Nanobody variants against the protein Q9C0Y8

The starting design is a nanobody (VHH) whose three binding loops, CDR1, CDR2 and CDR3, rest against helices and neighbouring loops of its target, the protein with UniProt accession Q9C0Y8. All structures and binding outcomes here are computed, not measured.

Target sequence: MSASHPGILHEYTERLVAFELVGKSNVTLTSNVTRSLLLFVGGLGDGLLTVPYVQELVNPLDEIGWSIVQVQTQSSYIGWGTGSLKRDDEDLHKAVDYFLHIGGADFSTRKIVLMGHSTGSQNVLYYLTQSILPNYLIAGIAQAPVSDREAAYQFNGKEKTKELVDWVKAEYLDKGLGNDVLPRSKVENFFGEVPTSANRCIDLTDVRGNDDFFSSDLSADDFAKTFGNLKEISGSTAHSQLILLMSERDEFVSPSTDKAQLLNRFRESIRPTTSNSSLSGIIPGATHNVGPKSSPEALKWLINQLITALRSFIDQ

Starting design: EVQLVESGGGLVQPGGSLRLSCAASGFTFSEYYMAWYRQAPGKGRELVATISSGGLTLYADSVKGRFTISRDNAKNTLYLQMNSLRPEDTAVYYCARGVFSLQVGSEYDYWGQGTLVTVSS

This is the structural model for those sequences.
């Protein structure tokens, strides 16, 4: 049966929208009360209402004065193939700026948490490391921070992935054609039917490509440049938090990867060390997007971790 | 046109061995992720094994250590060596062409007609 989802569609910049789902209280970010938000960015192919657990967060967050807001960027749906983390970051900054300026009487107490699923996790980490953070952007949450490059290795093979990268560099990047869309016949086993630029291919599949934050074969020095480089919050004494939530049964992660060990390596690299949240963990029984094939306890665990985090931010 | 034709099924006693083959045509075999699935009567298809275009293999827990997936890219052929067969291995075995994308993960767009393996006394 089709469903209707009550909410407010915000046009946060020209042609781009964010969908605020409305909970039982009927209080929104445009209401005449202070209200905080969890700004959610999905992964490759995602857009509004595509990540299954987002609907389940609406009422739990509403009960503690938080809205969940799903952001559409230029990279949503199939737009990611010709995009970049930088372009996504520009869109997300516009969304954050919009939400800092709308609604109720006292914006000085509004909190913003940026949450990403899958490649949205790269968006979160990129956002937190590129520039001084907006006032009241107090945390980032990365759910399923998985390596795109290692997923390609697992399914297409390491040597085939390197051959693709070398071919793209020689035939496109070295010729100044980085923005050109690659022929589908050469890349369909990596990107399917999604039109994908040479630059985007390299970002996702090259060693230390611009998206390559979560690969298990990266060094401590590599992690120091990302996890070790979180920026301070402008004009605030509050500490930004980074929460990392891996899915225990993530189908994009090789069975040979020790998720607990990898999570510890990420966490040990976080600087400032006060940003390393004790709420990070592995979601028991969860698939990549915590979907219907997950164990019954996976969603409950996720909700509990998020509510615990968001309550702690209210108390500050 | 993409075609996948399985062969090598048959009746075998418990503890026996069989080797399944899948002849592939109509596409560049060496560039595709391939899998064996099986379907017992009254059940859904279940994954048996996968092999990447680069030769990396993955096995279902129920067959690990007993079955070996392999490919011969020069002959456009996928294989499944099944050893130490048990009655619960009785199923129709399907060859499937995998497609992978970073957006979707692994999916299968073409399937063979299947070959029956019966393990009984």

Residues are numbered sequentially along each chain, not by an antibody scheme. The binder's Tyr33, Ser52, Phe100 and Ser106 gather around target Phe155. In CDR3, Leu102 lies against target Asp148, Phe191 and Leu204, while Gln103 reaches target Leu44, Gly45 and Trp80. CDR1 also meets target Asn189, and CDR2 touches target Gln154, Asn156 and Pro255.

Q: What happens with E31N, which trades an acid in CDR1 for a shorter amide?

A: Predicted binding is essentially unchanged. Binder residue 31 hydrogen-bonds to target Asn189 through its backbone, and asparagine keeps that bond, which may be why the swap matters little. The starting design remains the working design.

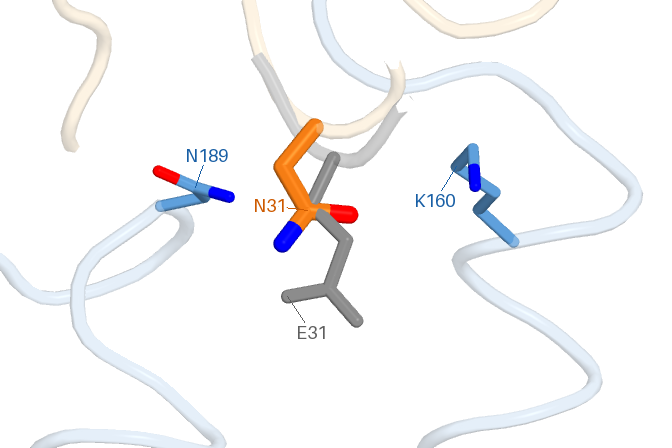
E31N beside target Lys160 and Asn189, with the old side chain in gray, the new one in orange and target residues in blue. Dashes in these pictures mark polar contacts in a single prediction; the text counts only contacts that most of the models share.

Q: How does Q103I, in CDR3, fare?

A: It ranks far worse and is set aside. Binder Gln103 rests on target Leu44 and Gly45, hydrogen-bonding to the Gly45 backbone and to Trp80. Isoleucine's side chain can form neither bond, a plausible cause, although the variant has no reliable modelled pose to inspect.

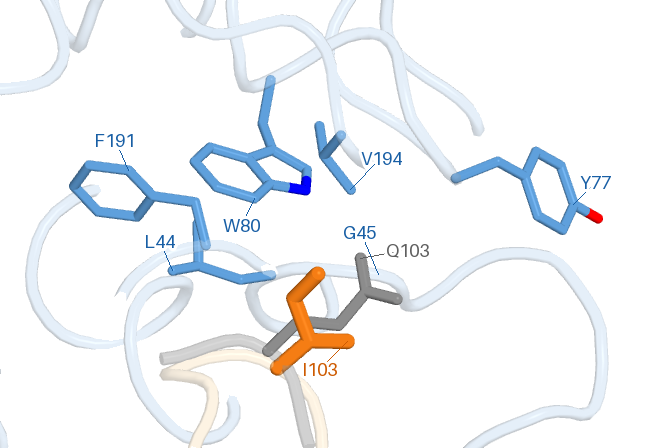
Q103I with target Leu44, Gly45, Tyr77, Trp80, Phe191 and Val194.

Q: What does E31L do?

A: Computed binding goes down, so the change is not kept. Leucine leans on target Lys160 but loses the backbone bond to target Asn189, and binder Gln103 loses its bond to target Gly45. The added nonpolar contact seems a poor exchange at this polar patch.

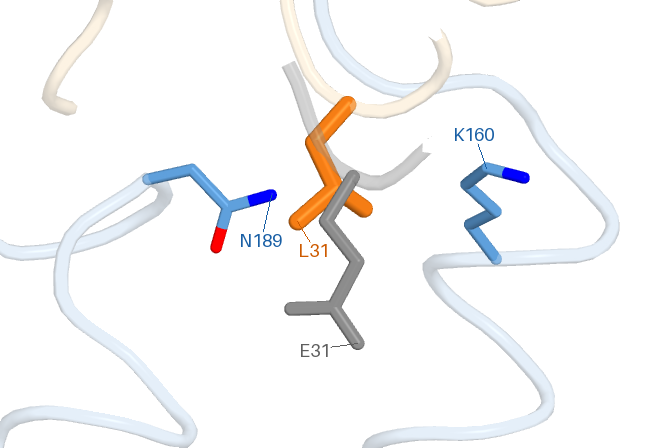
E31L near target Lys160 and Asn189.

Q: And E31D, which shortens the acid by one carbon?

A: Predicted binding is slightly improved. Aspartate keeps the backbone bond to target Asn189 and adds a salt bridge to target Lys160, suggesting that the shorter side chain places its charge more usefully. E31D enters the working design.

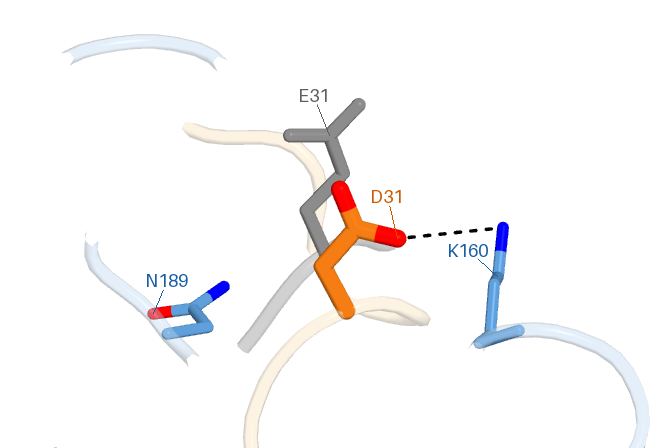
E31D near target Lys160 and Asn189.

Q: What follows from S53Y, in CDR2?

A: This variant probably ranks worse, and Ser53 stays. Like serine, tyrosine hydrogen-bonds to the backbone of target Asn156. It also bonds to the backbone of target Lys160 and lies against both residues. However, binder Asp31 loses its salt bridge and backbone bond, and binder Tyr32 leaves target Asn189, so the ring may gain its contacts at CDR1's expense.

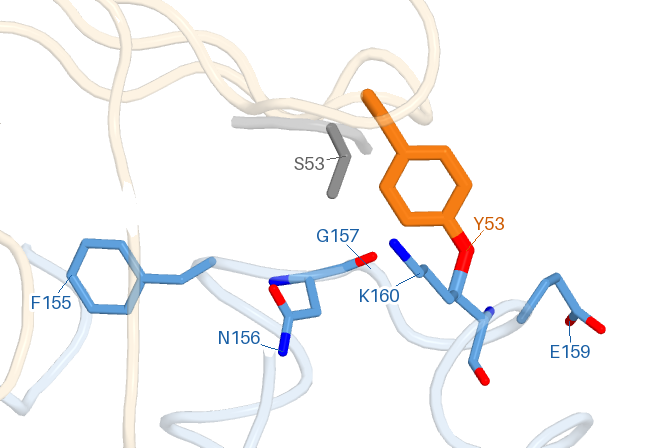
S53Y with target Phe155, Asn156, Gly157, Glu159 and Lys160.

Q: How does T50Q, also in CDR2, compare?

A: It ranks about the same and is not carried forward. Binder Thr50 has no consistent contact with the target, and the longer glutamine only grazes target Phe155, apparently too little to matter.

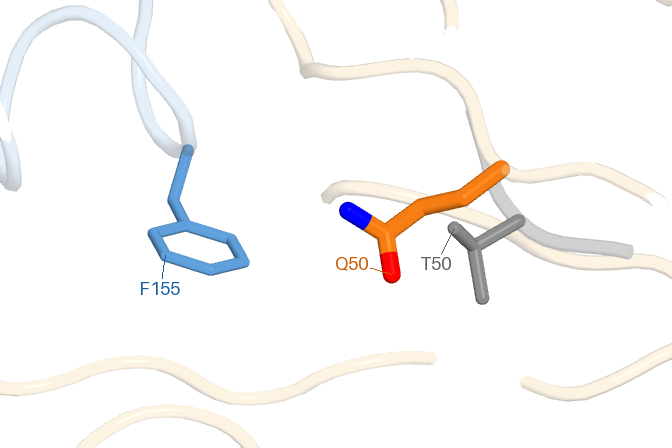
T50Q beside target Phe155.

Q: What about T50R?

A: Computed binding goes up. Where threonine makes no lasting contact, arginine lies against target Phe155 and hydrogen-bonds to target Gln154. Its long carbon stem and polar tip seem to suit an aromatic ring next to an amide. T50R joins E31D in the working design.

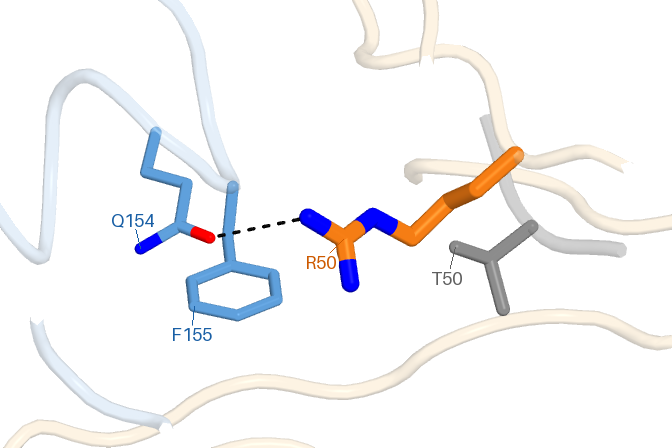
T50R beside target Gln154 and Phe155.

Q: What is the effect of S53I?

A: Predicted binding is about level, and serine is retained. Serine's bond to the backbone of target Asn156 gives way to a bond between backbones at target Phe155, and isoleucine touches target Phe155, Asn156 and Lys160. Binder Ser52 gains a bond to target Gln154, while binder Gln103 loses its bond to target Gly45. The gains and losses may simply cancel.

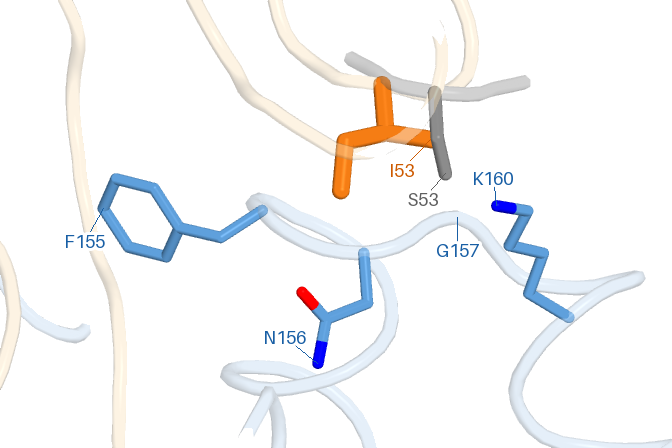
S53I with target Phe155, Asn156, Gly157 and Lys160.

Q: How do L56S in CDR2 and L102I in CDR3 fare together?

A: The pair ranks about the same, and neither is kept. Serine gives up binder Leu56's contact with target Gln154. Binder Ile102 preserves leucine's backbone bond with target Phe190 and its packing against target Phe191 and Leu204, exchanging target Asp148 for Leu44 and Trp80. This largely hydrophobic site seems to accept either isomer, though neither change is tested alone.

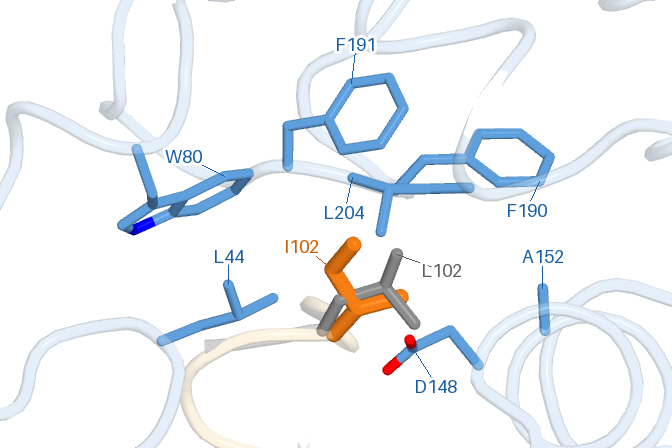
L102I among target Leu44, Trp80, Asp148, Ala152, Phe190, Phe191 and Leu204.

Q: What comes of pairing L56D with F100W in CDR3?

A: Computed binding holds roughly steady, so the working design stands. Tryptophan keeps phenylalanine's contacts with target Ala151, Ala152 and Phe155 and extends to Asn156 and Phe190. Binder Asp56 leaves target Gln154 and only brushes target Tyr153, Gly157 and Lys158. Binder Asp31 loses its salt bridge, and binder Gln103 slips from target Leu44 and Gly45, perhaps offsetting the larger ring's reach.

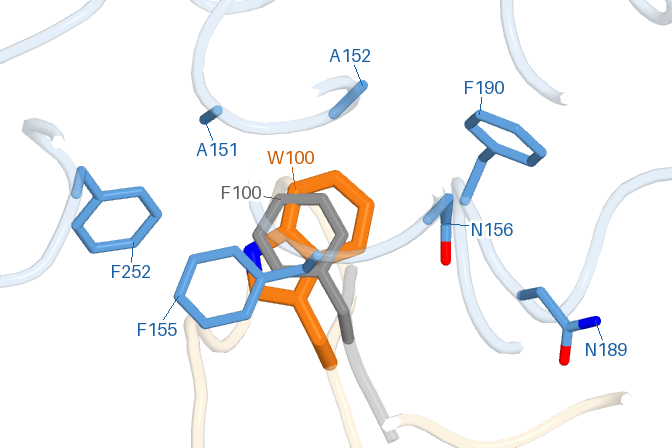
F100W among target Ala151, Ala152, Phe155, Asn156, Asn189, Phe190 and Phe252.

Q: Where does L102A rank?

A: It ranks far worse, and leucine stays. Binder Leu102 nestles against target Asp148, Phe191 and Leu204, with its backbone bonded to that of target Phe190. The alanine variant cannot be placed on the target with confidence. A methyl group is presumably too small for a space that leucine or isoleucine can fill.

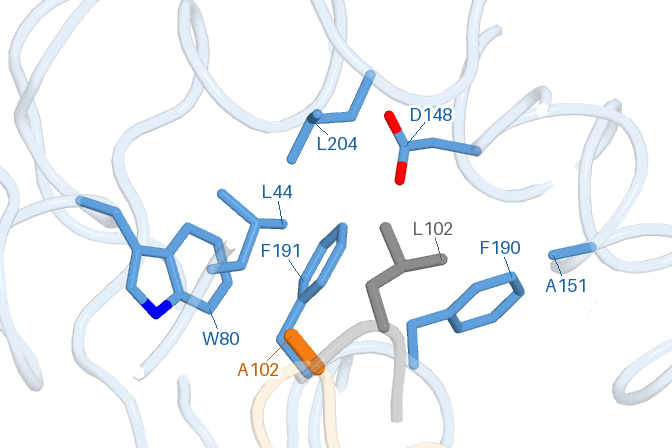
L102A among target Leu44, Trp80, Asp148, Ala151, Phe190, Phe191 and Leu204.

Q: What happens when CDR2 takes both L56E and L58Y?

A: The variant is expected to be a stronger binder. In place of leucine's contact with target Gln154, binder Glu56 rests on target Gly157 and hydrogen-bonds to the backbone of target Lys158, a reach that serine and aspartate may lack. Binder Tyr58 sits on target Pro255, as leucine does. Nearby, binder Ser30 and Ser53 gain contacts with target Lys160, and the Ser53 backbone bonds to that of target Phe155. The credit cannot be divided between the changes, and both enter the working design.

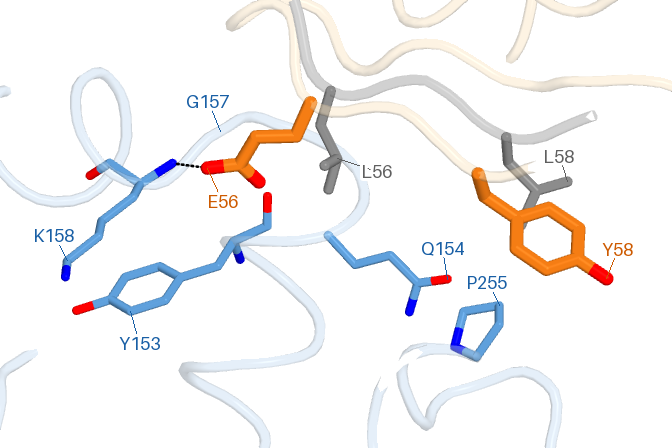
L56E and L58Y with target Tyr153, Gln154, Gly157, Lys158 and Pro255.

Q: What about Y33M in CDR1 with G105F in CDR3?

A: Predicted binding is sharply reduced, and both are dropped. Methionine still touches target Phe155, as tyrosine does. Binder Phe105 presses on target Glu251 and Phe252, where glycine only skims Phe252. Meanwhile binder Gln103 loses target Leu44 and Gly45, and binder Ser53 loses its backbone bond to target Phe155. Added bulk may displace CDR3, or the tyrosine ring may be missed, but the contacts do not explain so large a fall or say which change causes it.

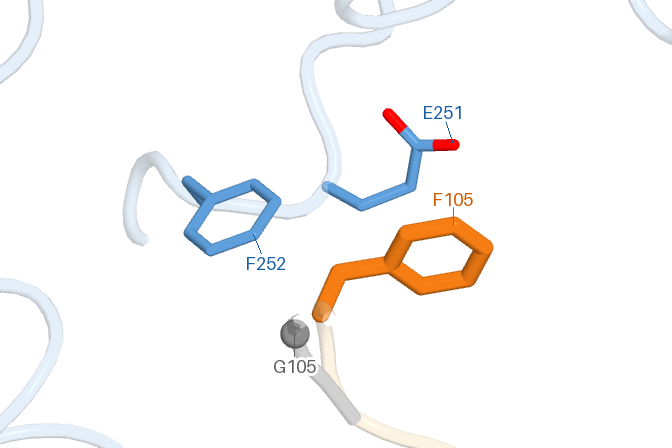
G105F beside target Glu251 and Phe252.

Q: How does R50I compare?

A: It is expected to be a weaker binder, so arginine remains. Isoleucine loses both the hydrogen bond to target Gln154 and the contact with target Phe155, and binder Gln103 loses its bond to target Gly45. Like threonine, this branched side chain appears too short to reach the target.

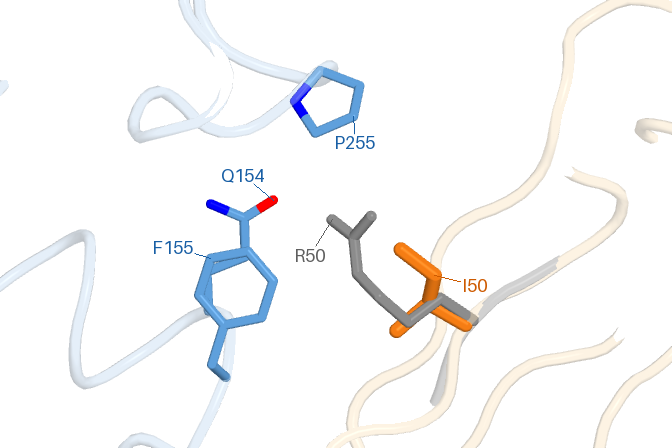
R50I with target Gln154, Phe155 and Pro255.

Q: Which design ranks best overall?

A: The one carrying E31D, T50R, L56E and L58Y. It ranks far better than the start, and its interface is predicted with moderate confidence.

Final design: EVQLVESGGGLVQPGGSLRLSCAASGFTFSDYYMAWYRQAPGKGRELVARISSGGETYYADSVKGRFTISRDNAKNTLYLQMNSLRPEDTAVYYCARGVFSLQVGSEYDYWGQGTLVTVSS

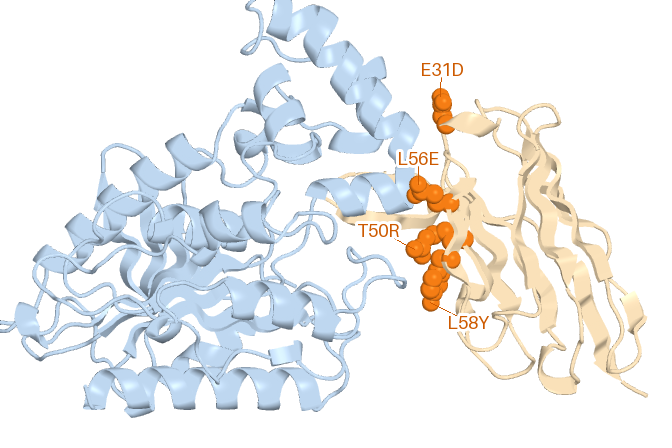
The whole final complex, with the target in pale blue, the binder in pale orange and the side chains that differ from the start as orange spheres.

Q: What does this target want from a binder?

A: The predictions favor a CDR3 with a leucine-sized hydrophobic side chain at 102, against target Phe191 and Leu204, and glutamine at 103 to hydrogen-bond with target Gly45 and Trp80. They also favor enclosing target Phe155, here with binder Tyr33, Arg50, Ser52, Phe100 and Ser106. At binder position 50, long, hydrogen-bonding arginine outranks threonine, glutamine and isoleucine.

Elsewhere on the binder, they favor Glu56 and Tyr58 as a pair, facing the target's Lys158 backbone and Pro255. Aspartate has a slight edge at 31, although its salt bridge to target Lys160 is not among the final model's contacts. Serine suffices at 53.

The changes to avoid are alanine at 102, isoleucine at 103 or 50, leucine at 31, Y33M combined with G105F, and probably tyrosine at 53. In these models, a larger side chain that adds contacts often brings no benefit when existing ones are lost elsewhere.